Single and paired replacements in a nanobody against an ACT domain-containing protein

The target was an ACT domain-containing protein from Geodermatophilaceae, and the sequence used may represent just one of its domains.

Target sequence: MSPLPLSPVKLHITAADLPCVQRVLTLLTGRAYSLTRFEAEEAGAGRWRLSIDTMADADGAELLEARLLRLPSVLTVDLDRSTALAGAG

Starting nanobody (VHH): QVQLQESGGGLVQAGGSLRLSCVASGRSISNFLTVWFRQAPGKERKFVAAILRSRTVYAESVKGRFTISRDNAKNTVHLQMNSLKPEDTAVYYCHSKEVGSNPRYWGKGTQVTVSS

The site was mainly helical, comprising target Ala58, Asp59, Glu62, Leu63, Glu65, Ala66, Arg67, Leu69 and Arg70, with Leu75 on a strand. It offered a cluster of acidic side chains followed by two arginines, with nonpolar residues among them. Numbering is sequential along each chain and follows no antibody scheme.

Structures and the effects of each sequence change were computed, not measured. Each variant was built on and compared with the template, the best design up to that point.

1. In the prediction, L52Y seemed to hurt. Binder Leu52, in CDR2, had rested against target Asp59 and Leu63, and with tyrosine there the nanobody could not be placed reliably. The larger ring probably fitted this spot less well than a branched aliphatic chain. Leucine was kept.

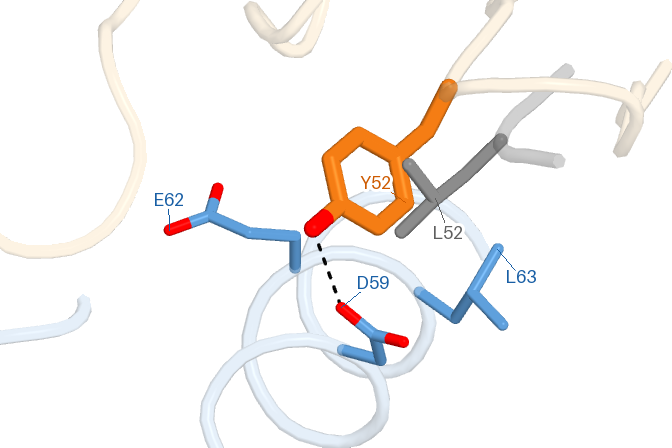
L52Y beside target Asp59, Glu62 and Leu63, with the old side chain in gray, the new one in orange and target residues in blue. Only one of the repeated predictions is pictured each time, with dashes for its possible hydrogen bonds; the description keeps to bonds found in a majority of the models.

2. The binder with L52Q+G100W was expected to bind less avidly than the template. Binder Leu52 had met target Asp59 and Leu63, while Gly100 in CDR3 had only grazed target Glu62. The variant's binding geometry was uncertain. Either a polar amide beside target Leu63 or a bulky indole in the loop could have been responsible, and neither was retained.

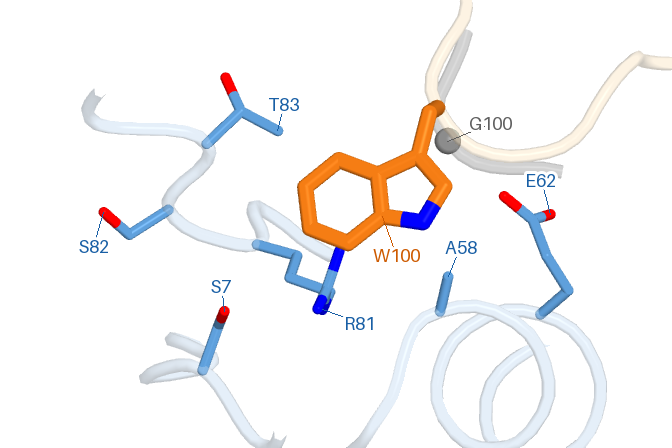
G100W, with the variant superimposed on the template's pose, among target Ser7, Ala58, Glu62, Arg81, Ser82 and Thr83.

3. For the V99I variant, predicted affinity fell relative to the template. Binder Val99, in CDR3, had nestled against target Ala58 and Glu62, whereas isoleucine gave no dependable complex. Since the replacement added just one methylene group, space here may have been tight. Valine stayed.

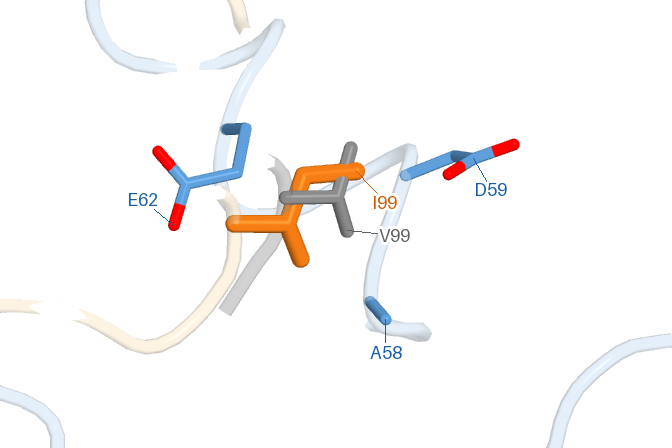
V99I with target Ala58, Asp59 and Glu62.

4. R104E appeared to weaken modelled binding and was dropped. Binder Arg104, in CDR3, had formed a salt bridge with target Glu65. No clear arrangement emerged for the variant, but reversing the charge would plausibly turn that attraction into repulsion.

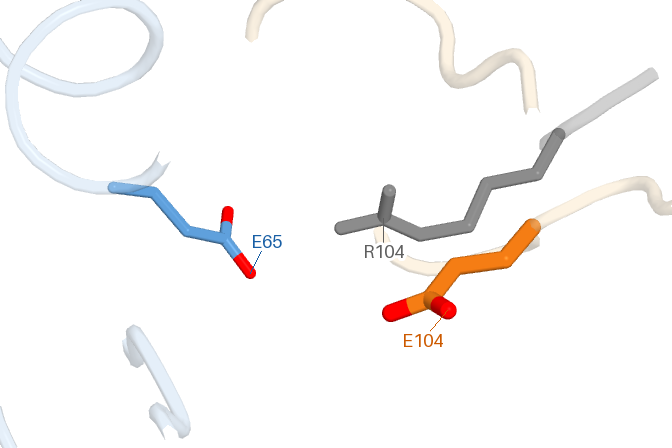
R104E with target Glu65.

5. The binder with Y58F was predicted to bind about as avidly as the template. Binder Tyr58, in CDR2, had only brushed target Arg70, and phenylalanine did the same. The hydroxyl therefore seemed to contribute little, and the template remained unchanged.

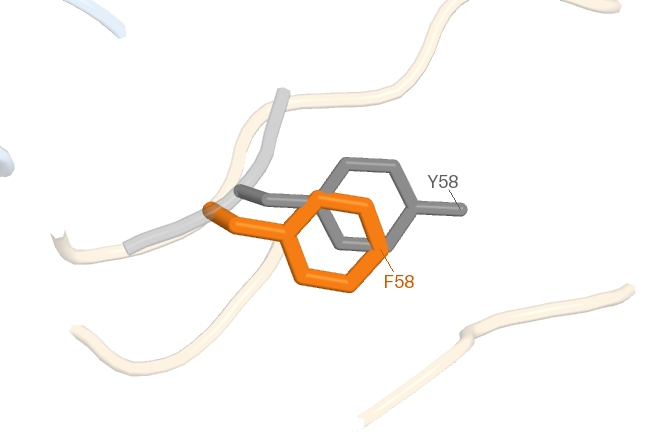
Y58F, with no target residue near enough to be drawn.

6. With L52G, computed affinity fell below the template's. Glycine removed the side chain that had lain against target Asp59 and Leu63, and the nanobody's position became uncertain. Lost nonpolar contact or a looser CDR2 backbone could account for this. Leucine was retained.

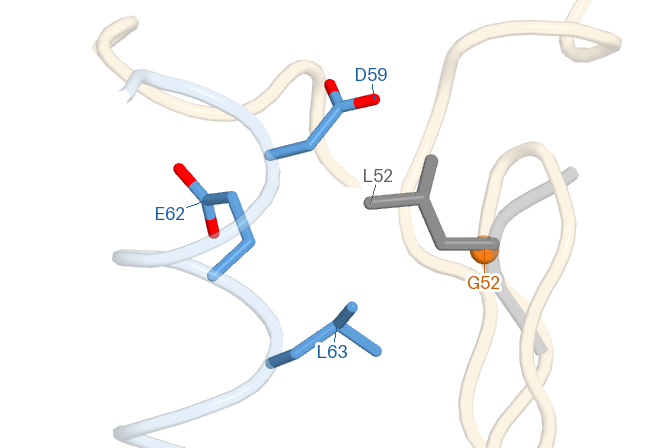
L52G, overlaid on the template's pose, with target Asp59, Glu62 and Leu63.

7. G100P seemed to harm predicted binding and was set aside. Binder Gly100 had made only marginal contact with target Glu62, so the contacts did little to explain why the variant had no reliable placement. Proline restricts the backbone and lacks an amide hydrogen, and either feature might have disturbed CDR3.

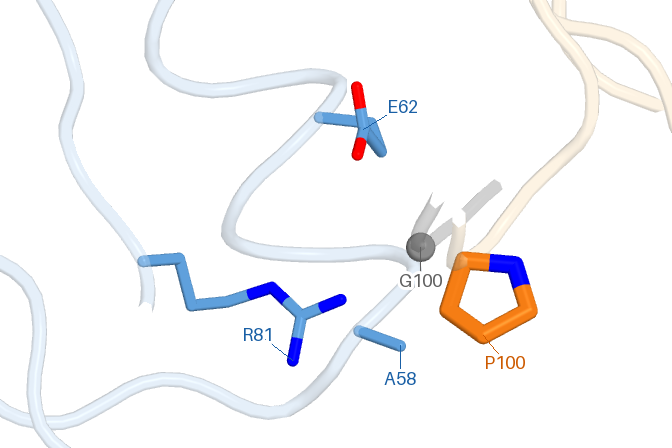
G100P with target Ala58, Glu62 and Arg81.

8. The binder with R55E was expected to bind more avidly than the template. Binder Arg55, in CDR2, had leaned on target Leu63 while holding its positive charge near target Arg67. Glutamate kept the Leu63 contact and formed a salt bridge with Arg67. Exchanging repulsion for attraction was the likely benefit, and this variant became the template.

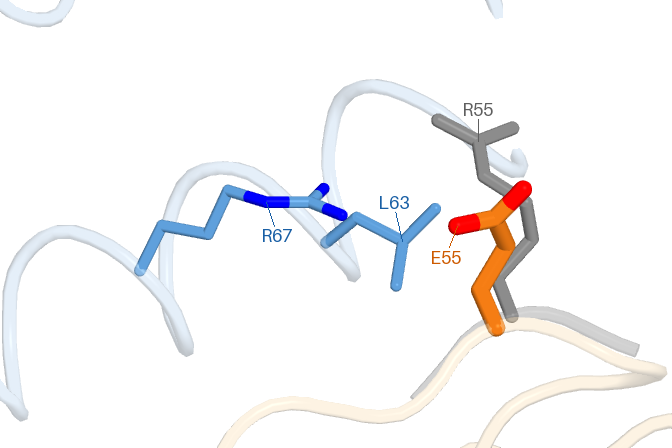
R55E with target Leu63 and Arg67.

9. For L52Y, now made alongside binder Glu55, predicted affinity fell sharply. Binder Leu52 had still sat against target Asp59 and Leu63, and tyrosine again left the complex ill defined. The new salt bridge nearby evidently did not compensate for the ring, and the replacement was discarded.

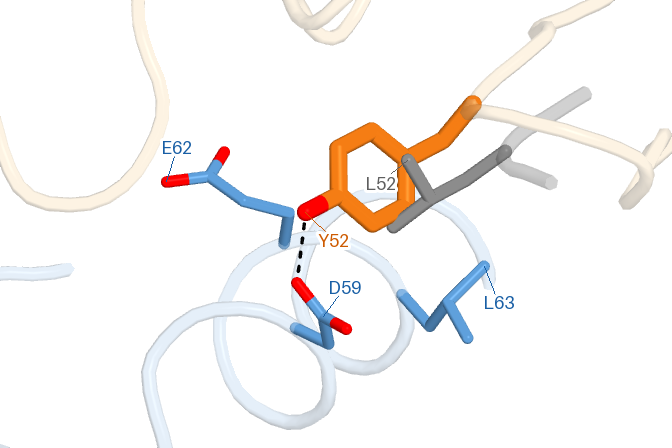
L52Y with target Asp59, Glu62 and Leu63.

10. E98Y appeared to hurt modelled binding badly. Binder Glu98, in CDR3, had scarcely reached target Glu62, yet the variant had no trustworthy docking position. So light a contact did not explain the loss, although an effect on loop shape was possible. Glutamate stayed.

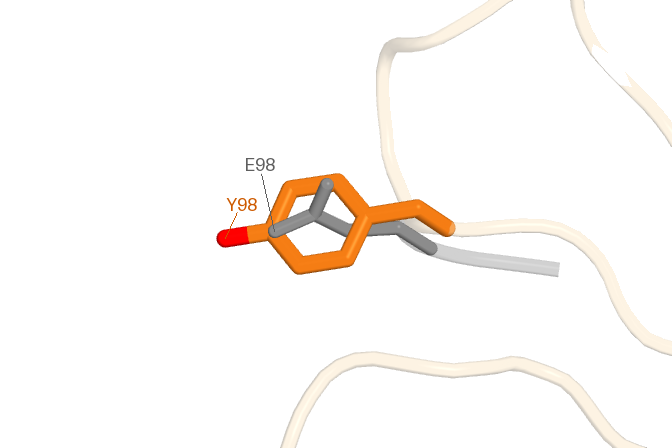
E98Y, with no target residue close enough to be shown.

11. The binder with I29L+N102S was predicted to bind more avidly than the template. Neither binder position 29, in CDR1, nor 102, in CDR3, touched the target consistently before or after. Elsewhere, binder Arg53 regained the close packing against target Asp59 that it had shown in the starting design. The benefit may have come indirectly through loop conformation and could not be assigned to either replacement. Both were carried forward.

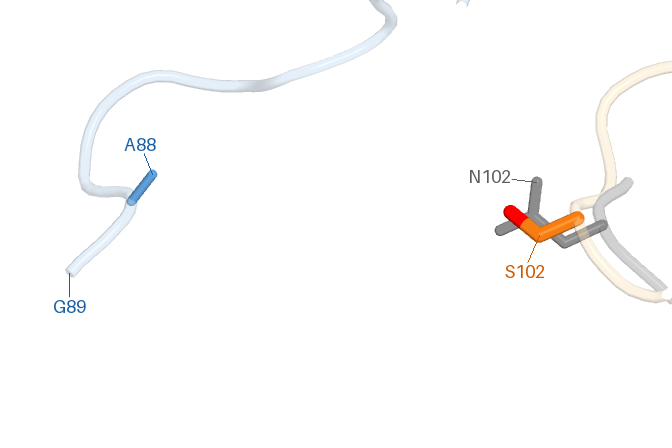
N102S with target Ala88 and Gly89.

12. For L52Y+Y58E, computed affinity dropped far below the template's. Binder Leu52 had contacted target Asp59 and Leu63, and Tyr58 had lightly touched target Arg70. Although glutamate might in principle attract that arginine, the variant yielded no convincing complex. L52Y had already been unfavorable alone, so the effect of Y58E remained unknown. Neither was kept.

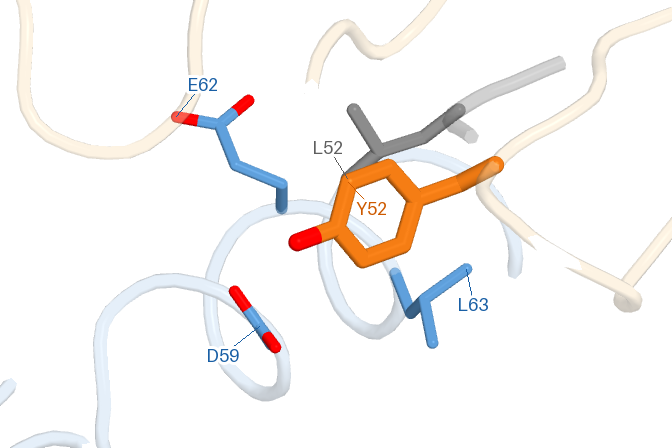
L52Y in the paired variant, with target Asp59, Glu62 and Leu63.

13. R53N seemed to damage predicted binding severely. Binder Arg53, in CDR2, had both lain against target Asp59 and formed a salt bridge with it, whereas asparagine hardly reached it. The short, neutral amide apparently lacked the length and charge that this carboxylate favored. Arginine was retained.

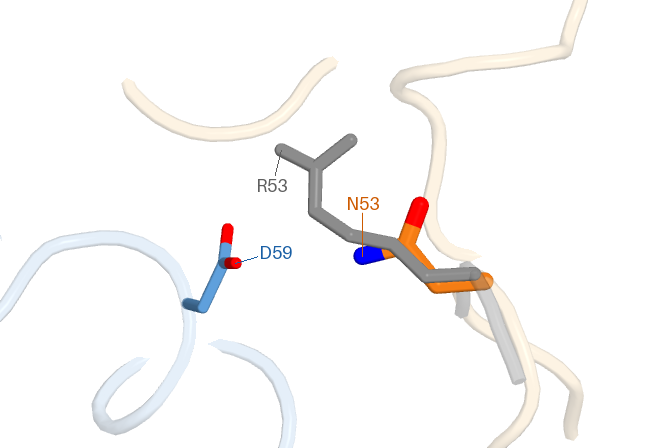
R53N with target Asp59.

14. The binder with R53K+G100R was expected to bind less avidly than the template and was not adopted. Binder Lys53 preserved both the packing and the salt bridge with target Asp59. Binder Gly100 had by now formed a backbone hydrogen bond to target Glu62, and Arg100 exchanged this for contact with target Ala58. Binder Lys97 also came near the like charge of target Arg81. These changes suggested a cost in CDR3, but neither replacement was tested alone.

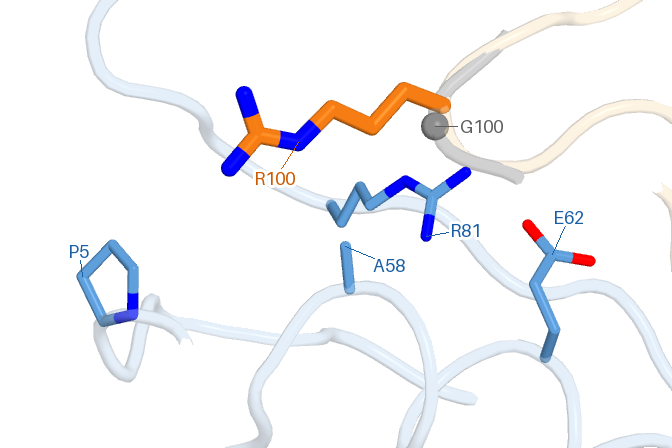
G100R with target Pro5, Ala58, Glu62 and Arg81.

15. For L33I+V99K, predicted affinity fell steeply, and the template stood. Binder Leu33, in CDR1, had pressed against target Glu62, and Val99 against target Ala58 and Glu62. The variant could not be positioned with confidence. A long lysine may have crowded position 99, as suspected for isoleucine, though altered branching at position 33 could also have mattered.

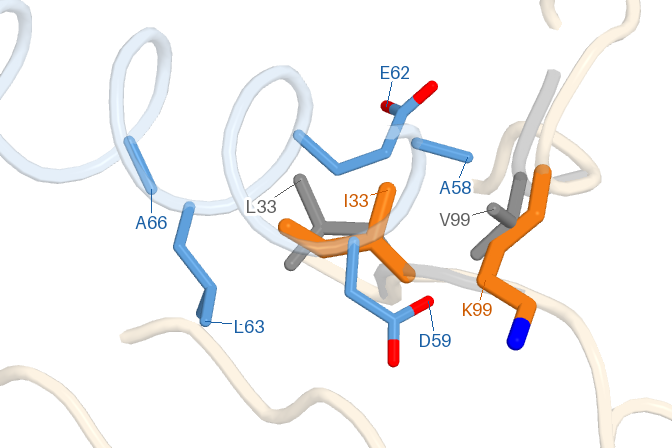
L33I+V99K, superimposed on the template's pose, with target Ala58, Asp59, Glu62, Leu63 and Ala66.

16. V57I seemed to help modelled binding. Binder Val57, in CDR2, had rested against target Arg67 and Arg70, and isoleucine kept the same partners. Arginine has a nonpolar stem beneath its charged tip, and the larger side chain may have covered those stems more fully. This variant became the template.

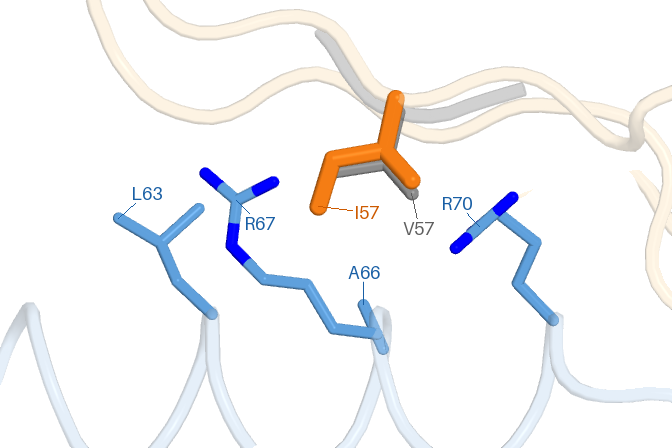
V57I with target Leu63, Ala66, Arg67 and Arg70.

17. The binder with A59Y+K97Y was predicted to bind far less avidly than the template. Binder Lys97, in CDR3, had lain along target Glu62 and formed a salt bridge with it, while Ala59, in CDR2, had only skimmed target Arg70. No reliable complex emerged. Losing the charge pair was a plausible cause, but added bulk at binder position 59 could not be excluded. Both replacements were dropped.

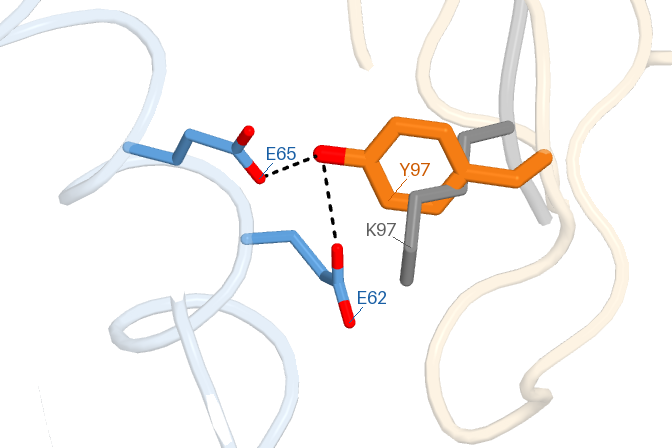
K97Y with target Glu62 and Glu65.

18. With L52N, computed affinity fell a long way, and leucine was kept. Its contacts with target Asp59 and Leu63 gave way to an uncertain binding geometry. Asparagine is roughly leucine's shape but polar, which suggested that this position needed nonpolar character as well as a suitable size.

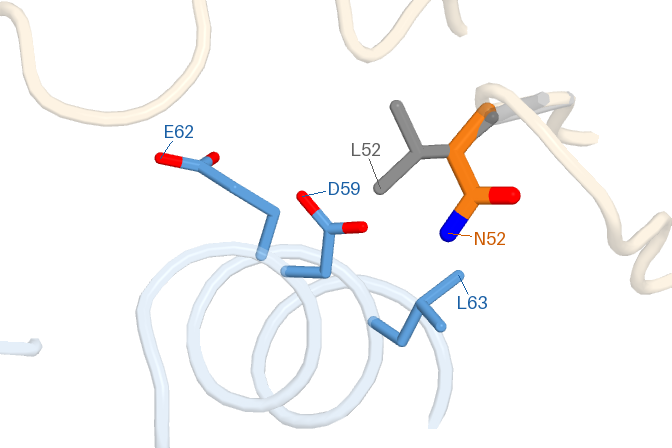
L52N, overlaid on the template's pose, with target Asp59, Glu62 and Leu63.

The best design overall carried I29L+R55E+V57I+N102S. It was predicted to bind far better than the starting nanobody, and its interface was modelled with confidence.

Final sequence: QVQLQESGGGLVQAGGSLRLSCVASGRSLSNFLTVWFRQAPGKERKFVAAILRSETIYAESVKGRFTISRDNAKNTVHLQMNSLKPEDTAVYYCHSKEVGSSPRYWGKGTQVTVSS

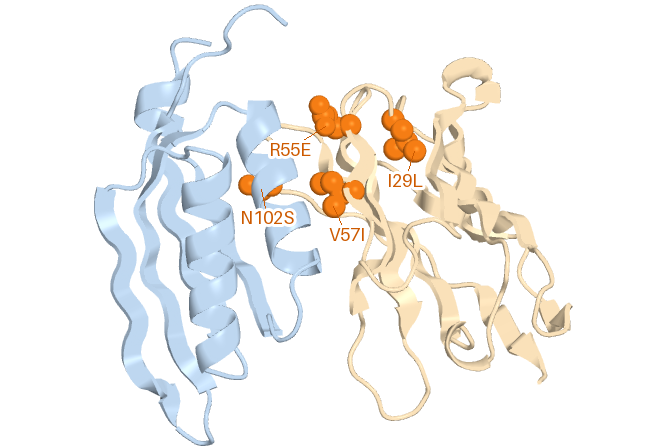
The whole final complex, with the target in pale blue, the binder in pale orange and the side chains changed by I29L+R55E+V57I+N102S as orange spheres.

For this target, the predictions favored a binder whose charges complemented the helical site. Positive side chains at binder Arg53, Lys97 and Arg104 paired with target Asp59, Glu62 and Glu65, respectively, while a negative one at binder Glu55 paired with target Arg67. Binder Lys63 remained near the like charge of target Arg70, and no replacement was tried there.

Among these charges, the predictions favored closely fitting nonpolar side chains: leucine at binder position 52 against target Asp59 and Leu63, isoleucine at 57 against target Arg67 and Arg70, and valine at 99 against target Ala58 and Glu62. Binder Leu33 and the backbone of Gly100 also engaged target Glu62. In the binder's framework, Phe37 met target Leu69, and Phe47 covered target Ala66, Leu69 and Arg70, though neither phenylalanine was varied. Binder Leu29 and Ser102 were favored as a pair without lasting contacts of their own.

The predictions argued against an aromatic, polar or absent side chain at binder position 52, extra bulk at 99, proline at 100 and tyrosine at 98. They also disfavored a short neutral residue at 53, an acidic one at 104 and a basic one at 55.